# Nanobody mutations against TrbI

Target, the type-F conjugative transfer system protein TrbI from Enterobacteriaceae: MATFILVSQLVMTMAGWGYLKVTTPEIVVFDMKGTIDLFKEQSARQSLDEEKAQRLTRRFNTALTDSLGDWQSSHNAILLVKPAVISEQTDITQEIRADIARRMQEGQ

Starting nanobody, numbered sequentially along the chain: QVQLVESGGGLAKPGGSLRLSCVATGTELKILDAGWYRQAPGKDRELVAEILGKGVTNYADSVKGRFTISRDDAKNAVYLQMSDLKSEDTAVYYCNIDAIYESGGGFRLADYWGQGTRVTVSS

Here is the predicted structure of the unmutated complex.
Amino acid sequence: MATFILVSQLVMTMAGWGYLKVTTPEIVVFDMKGTIDLFKEQSARQSLDEEKAQRLTRRFNTALTDSLGDWQSSHNAILLVKPAVISEQTDITQEIRADIARRMQEGQ
Amino acid sequence: QVQLVESGGGLAKPGGSLRLSCVATGTELKILDAGWYRQAPGKDRELVAEILGKGVTNYADSVKGRFTISRDDAKNAVYLQMSDLKSEDTAVYYCNIDAIYESGGGFRLADYWGQGTRVTVSS
């Protein structure tokens, strides 16, 4: 009787841990403002005409949105922007910024 | 330091052909968009042709069907094939390249212009 109770408690504890581990998404942080400001600063230095600036801005926004979305899908992650996070978390800013450059060059 | 080298300009007769080349010198440039602009004496600079992203092309109405823009990413080059040249095509032609590249944990956007190559169409 005591053995059955101990074994069932162990099984329920392990099932609970397995459930939490599979269903708990990874939390990562991204510097959204810093990334947008980086693009804006670089665009302002180029003296682009209005049509070119709008086209590059739209392409940047698409690349940013797609890069973040693909990160979340691939990693089962919740993405937070830096101003919303006080504690240390995994920071994906450099990886996303590199991916933005690649996506902008590919056009998709 | 990136520099655009334009070539292929010069004198042509009406109905003739010229091929302009624009080669970006420097390392690891990745072209986003490219274009050719021209400025005739006493006129504003105007877009002649552009190639956006992977191959969407736009042309000024005055050159449609006569000029063709293309790019070769392996050589970092942009070309303008000009056919059926007219005296109205006489201008200084400028190459423009927009690029973005990975830099120090981020990206760098840059807009480059050539020094210009003269095209003269006269009999």
């Amino acid at each position: 009787m005591a053995t059955f109770i101990l074994v069932s408690q162990l099984v329920m504890t392990m099932a609970g841990w397995g459930y939490l581990k599979v269903t708990t998404p990874e939390i990562v942080v991204f510097d959204m403002k810093g990334t947008i400001d980086l693009f804006k600063e670089q665009s302002a230095r180029q003296s682009l005409d209005e049509e070119k600036a709008q086209r590059l801005t739209r392409r940047f926004n698409t690349a940013l949105t797609d890069s973040l979305g693909d990160w979340q899908s691939s990693h089962n992650a919740i993405l937070l922007v830096k101003p919303a996070v006080i504690s240390e978390q995994t920071d994906i800013t450099q990886e996303i910024r590199a991916d933005i450059a690649r996506r902008m060059q590919e056009g998709q | 330091q990136v520099q655009l080298v334009e070539s292929g300009g010069g004198l042509a007769k009406p109905g003739g052909s010229l091929r302009l080349s624009c080669v970006a010198t420097g390392t690891e440039l990745k072209i986003l968009d490219a274009g050719w602009y021209r400025q005739a004496p006493g006129k504003d600079r105007e877009l002649v042709a552009e190639i956006l992203g992977k191959g969407v092309t736009n042309y000024a109405d005055s050159v449609k069907g006569r000029f063709t823009i293309s790019r070769d990413d392996a050589k970092n080059a942009v070309y303008l094939q000009m056919s059926d040249l007219k005296s109205e095509d006489t201008a200084v032609y400028y190459c423009n390249i927009d690029a973005i590249y990975e830099s120090g944990g981020g990206f760098r956007l840059a807009d480059y212009w050539g020094q210009g190559t003269r095209v003269t169409v006269s009999s």

All structures and outcomes described here were computed predictions, and none came from an experiment.

## L32I and F107T

Introducing L to I at position 32 and F to T at position 107 greatly decreased the binder's predicted affinity, so the starting design remained the reference. Binder L32 had touched target M104, while F107, in CDR3, had nestled among target L38, F39, Q42, F60, R97 and I100. The variant could not be placed reliably. Threonine was probably too small and polar for that largely hydrophobic pocket, although neither mutation was tested alone.

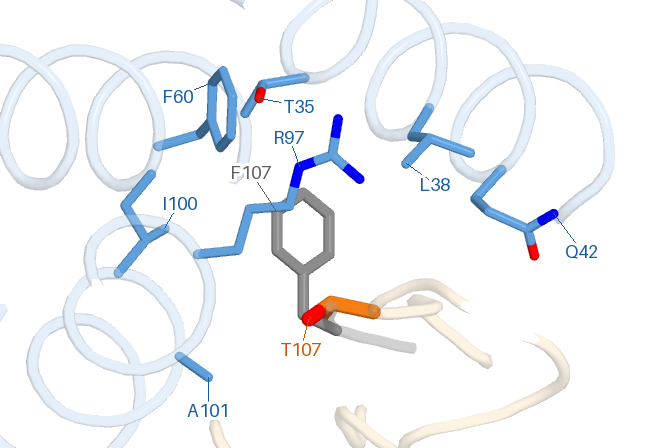
F107T near target L38, F60 and I100, with the old side chain gray, the new one orange and target residues blue. Here and below, any dashes link polar atoms that lie close in one sampled model; the discussion ignores those that don't recur across predictions.

## I100W, F107T, R108Y and L109Y

In the variant with I to W at position 100, F to T at 107, R to Y at 108 and L to Y at 109, the predicted interaction was greatly weakened, and the reference stood. Binder I100 had rested on target A101 and M104, and binder L109 on target Q42, S43 and L56. No dependable binding mode emerged. Three new aromatic residues apparently could not compensate for losing the ring at 107.

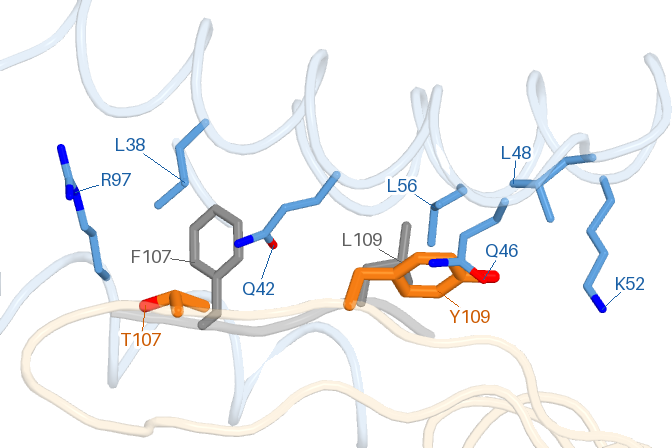
L109Y and F107T near target L38, Q42 and L56.

## G53K and D98S

With G to K at position 53 and D to S at position 98, the modelled complex seemed more tightly bound, and this became the reference. In CDR2, glycine had only grazed target R59, whereas lysine reached target Q105, E106 and G107. Serine gave up a salt bridge to target K52. Hydrogen bonds also formed from binder Y37 to target D49 and from the binder's I100 backbone to target Q105. The added contacts may have outweighed the lost charge pair.

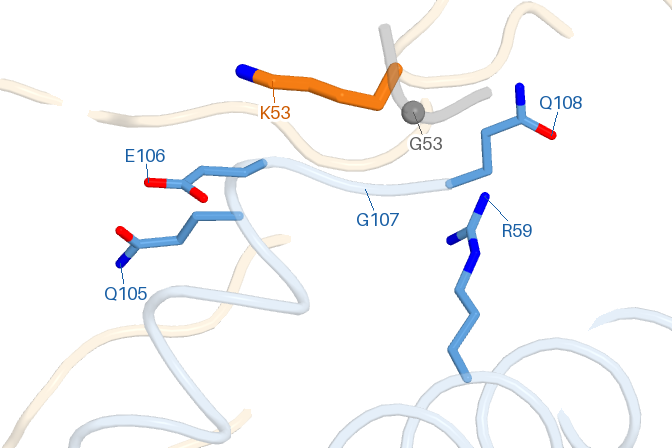
G53K near target R59, Q105, E106 and G107.

## N96L, I100L, Y101Q and D111N

Predicted engagement by the variant with N to L at position 96, I to L at 100, Y to Q at 101 and D to N at 111 waned sharply, and it was discarded. Target K52 had been held by a hydrogen bond with binder N96 and a salt bridge with binder D111. Leucine cannot make the first, nor asparagine the second. That may explain the decline, but there was no trustworthy structure to check.

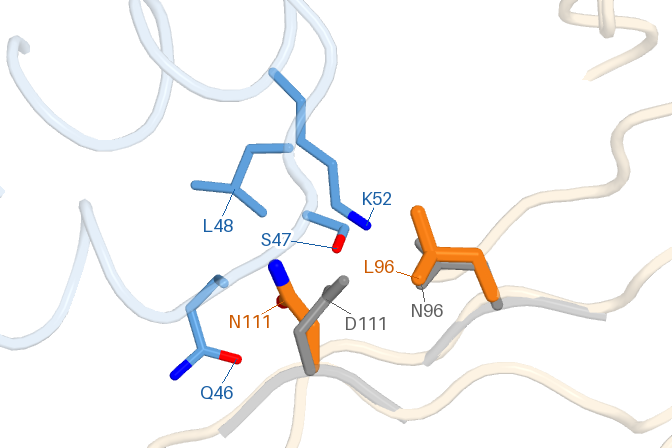
D111N and N96L near target Q46 and K52, with the variant laid onto the earlier pose.

## I100V and G106S

Following I to V at position 100 and G to S at position 106, the complex was predicted to be more stable, and both mutations entered the reference. Valine kept the contacts with target A101 and M104 and the backbone hydrogen bond to target Q105, and now also lay against that glutamine. Serine settled against target R97, which glycine had hardly reached, and binder F107 gained target A101. Either mutation could have seated CDR3 more snugly along this helix.

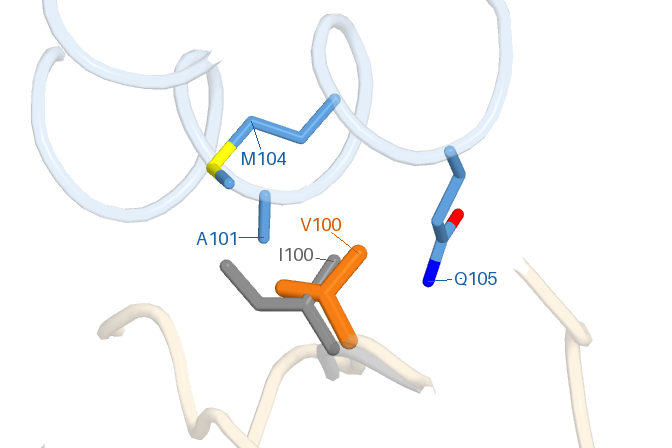
I100V beside target A101, M104 and Q105.

## G105A and D111E

With G to A at position 105 and D to E at position 111 present, the binder's grip was expected to stay about the same, and neither was kept. Alanine added a contact with target Q94. Glutamate reproduced aspartate's contact with target Q46 and its salt bridge to target K52, suggesting that either acid fitted.

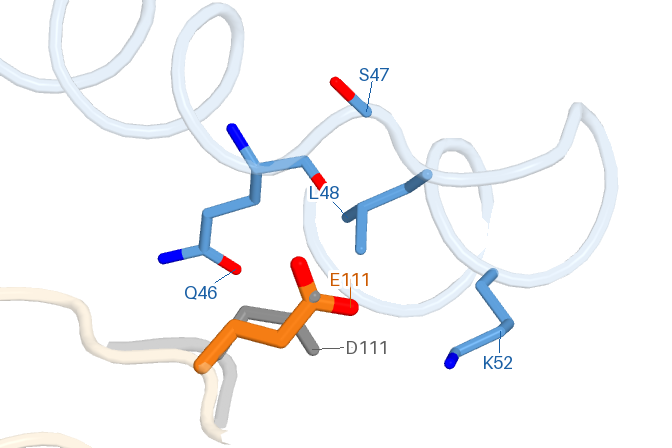
D111E near target Q46 and K52.

## K30T, V100L, G104Y and G105N

Introducing K to T at position 30, V to L at 100, G to Y at 104 and G to N at 105 steeply decreased predicted affinity, leaving the reference in place. Threonine gained a hydrogen bond to target Q105, but binder K53 lost its hold on that residue. Leucine kept valine's neighbours without the backbone hydrogen bond, tyrosine found no lasting partner, and asparagine met target Q94. Extra bulk at 100 or the loss of two flexible glycines may have strained the loop.

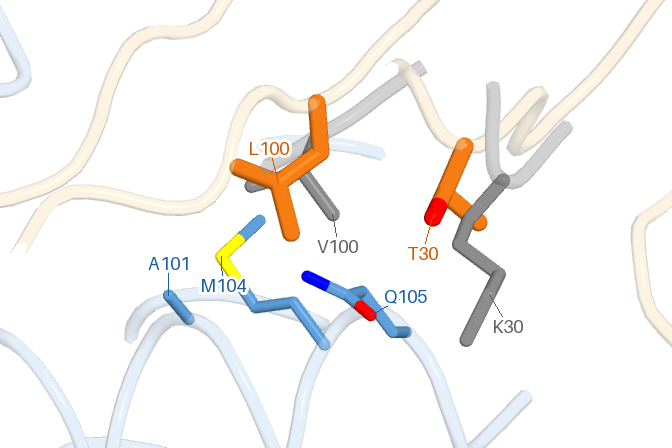
V100L and K30T near target A101, M104 and Q105.

## L32V and K54H

In the variant with L to V at position 32 and K to H at position 54, the predicted interaction was essentially preserved, and the reference was unchanged. Binder position 32 only skimmed the target with either side chain. Histidine lay against target G107 and hydrogen-bonded to its backbone, with no evident net benefit.

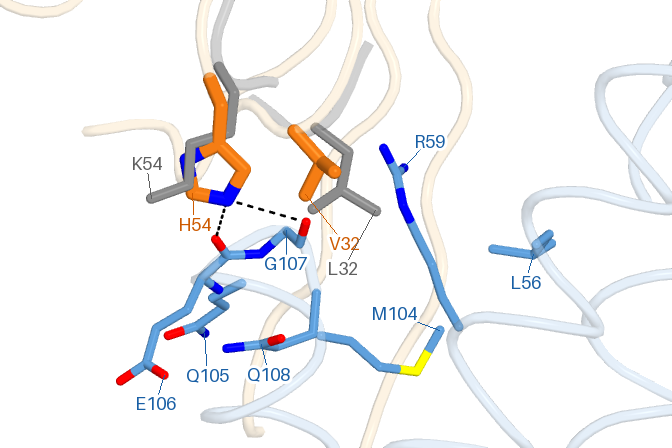
K54H and L32V near target R59, M104 and G107.

## K30G, L52Q, S98D and R108V

With K to G at position 30, L to Q at 52, S to D at 98 and R to V at 108, the modelled complex seemed more tightly bound, and all four were carried forward. Aspartate restored its salt bridge to target K52, although binder D111 lost its own. Glutamine lay against target R55 as leucine had, while binder G30 and V108 made little contact. Removing two positive charges and adding a negative one plausibly suited a surface bearing target K52, R55 and R59.

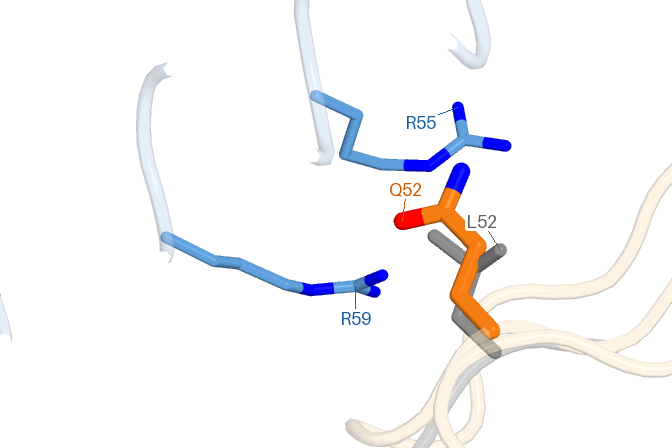
L52Q beside target R55 and R59.

## L29H, Q52Y, D98Y and V100I

Computed engagement by the variant with L to H at position 29, Q to Y at 52, D to Y at 98 and V to I at 100 waned markedly, so it was dropped. Binder Y52 gained a hydrogen bond to target R55, and binder Y98 exchanged the salt bridge for packing against target L48 and K52. Binder K53 lost its hydrogen bond to the target Q105 backbone, and binder L109 left target M104. The larger side chains may together have disturbed the fit.

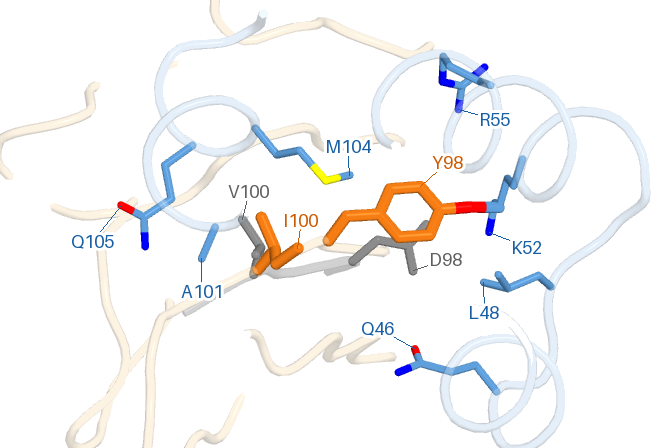
V100I and D98Y near target L48, K52, A101 and M104.

## K53L, Y101S, G105L and L109V

Following K to L at position 53, Y to S at 101, G to L at 105 and L to V at 109, the complex was predicted to be far less stable, and the reference stood. The binder shifted, bringing its L105 against target L56 and leaving positions 53, 101 and 109 without consistent partners. Binder L109 had spanned target F39, Q42, L56 and M104. Losing that packing and the lysine's contacts probably contributed.

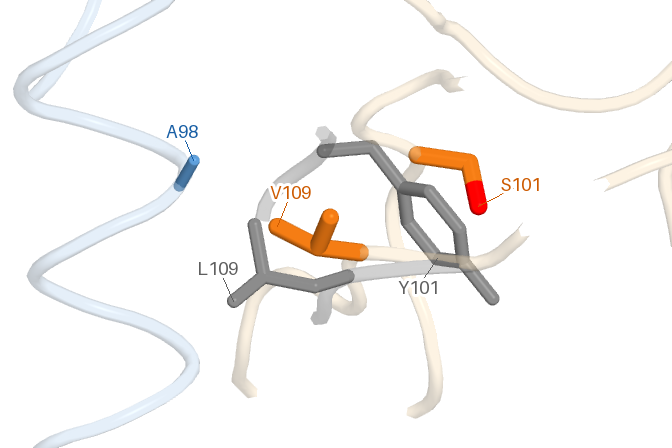
L109V and Y101S with target A98, the old binder laid onto the new pose.

## A110R and D111M

Once A to R at position 110 and D to M at position 111 were present, the binder's expected hold hardly changed, and neither was adopted. Arginine, like alanine, only brushed target Q46. Methionine touched target Q46 and L48. The aspartate it replaced no longer had a salt bridge, which may explain why its charge was dispensable.

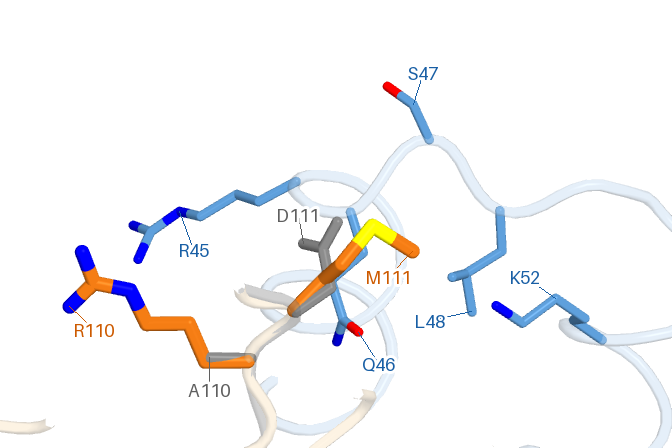
D111M and A110R near target Q46, L48 and K52.

## V100I and G105T

Introducing V to I at position 100 and G to T at position 105 decreased predicted affinity, and the variant was set aside. Isoleucine made the same contacts as valine, threonine met target Q94, and binder L109 lost target M104. Subtle crowding was possible, but the contacts did not clearly explain the result.

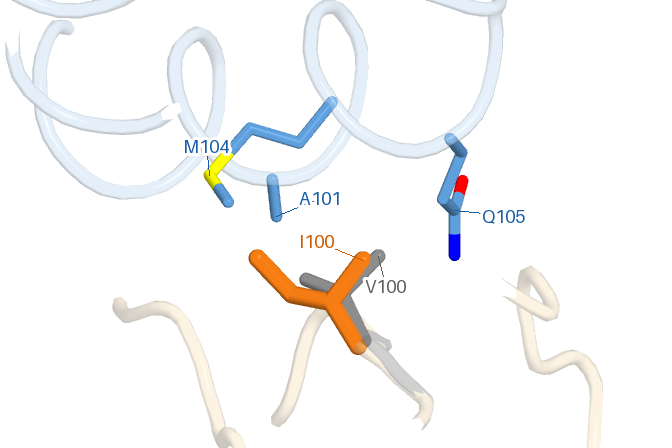
V100I beside target A101, M104 and Q105.

## D33T, V100I, S106R and L109G

In the variant with D to T at position 33, V to I at 100, S to R at 106 and L to G at 109, the predicted interaction was severely weakened, and the reference remained. No reliable arrangement was found. Binder D33, in CDR1, had formed salt bridges with target R55 and R59, which threonine could not replace. Glycine removed a hydrophobic anchor, and arginine put positive charge at a position that had faced target R97. Any of these could have hurt.

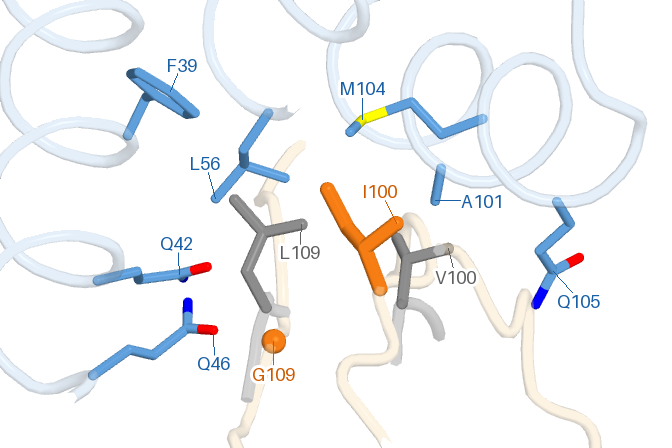
L109G and V100I near target F39, L56 and M104, with the variant laid onto the earlier pose.

## D33E, D98H, V108M and L109W

Predicted engagement by the variant with D to E at position 33, D to H at 98, V to M at 108 and L to W at 109 persisted roughly unchanged, so the reference was retained. Glutamate kept the salt bridge to target R55 but not R59. Histidine traded the bridge to target K52 for packing and hydrogen bonds around target Q46 and S47. Tryptophan kept target F39, Q42 and L56 and extended to S43, Q46 and L48. Broader packing may have offset the lost charge pairs.

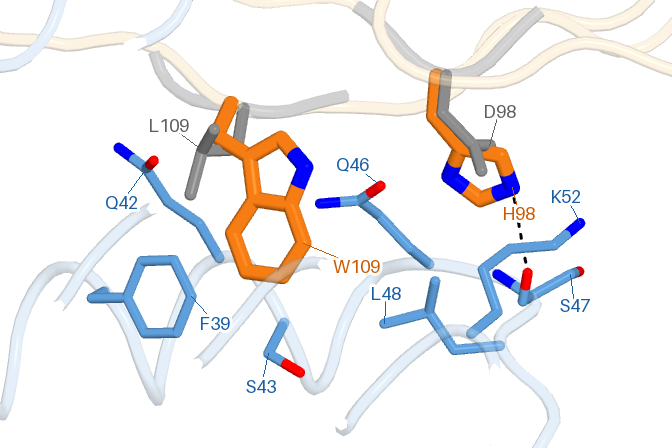
L109W and D98H near target F39, Q42, Q46 and K52.

## Q52P and D98S

Following Q to P at position 52 and D to S at position 98, the modelled complex was about equally stable, and neither mutation was kept. Proline still rested on target R55. Serine lost the salt bridge to target K52, suggesting that this pair was not essential.

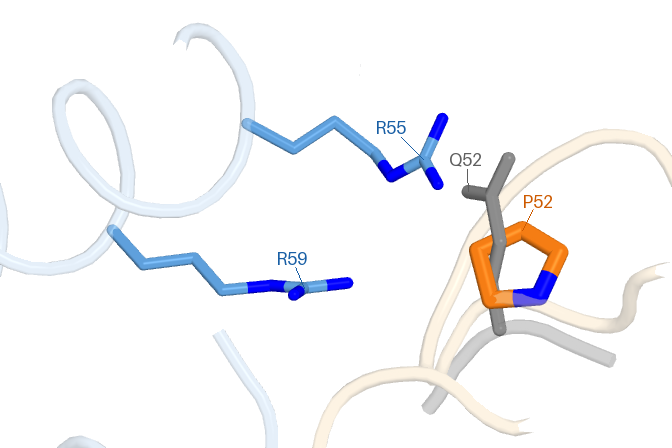
Q52P beside target R55 and R59.

## The resulting design

The best design overall carried K to G at position 30, L to Q at 52, G to K at 53, I to V at 100, G to S at 106 and R to V at 108. It was predicted to bind far better than the start, through a confidently modelled interface.

Its sequence was: QVQLVESGGGLAKPGGSLRLSCVATGTELGILDAGWYRQAPGKDRELVAEIQKKGVTNYADSVKGRFTISRDDAKNAVYLQMSDLKSEDTAVYYCNIDAVYESGGSFVLADYWGQGTRVTVSS

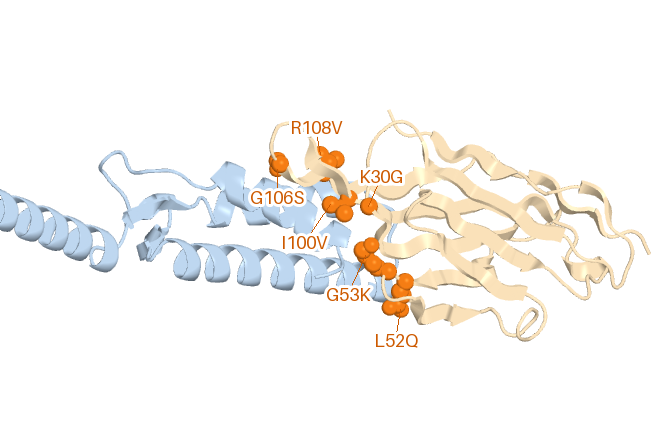
The whole final complex, with the target pale blue, the binder pale orange and side chains that differ from the start as orange spheres.

## What TrbI wanted from a binder

The predictions favored two hydrophobic anchors in CDR3: phenylalanine at 107, in the pocket around target L38, F39 and F60, and leucine at 109, against target F39 and L56, with tryptophan tolerated there. They also favored compact residues along the helix from target Q94 to Q105, namely binder V100, G104, G105 or A105, and S106. Binder K53 extended the interface to the end of that helix.

Facing target K52, R55 and R59, the preferred binder surface was acidic or polar, with an acid at 33 supported by E50, N96 and D98. Binder positions 52, 98, 108 and 111 accepted several chemistries.

The changes to avoid appeared to be shrinking either anchor, enlarging 100, putting bulky residues at 104 to 106, and removing the charge at 33 or 53 or the polar group at 96. Because every variant combined mutations, these preferences remained inferences rather than isolated effects.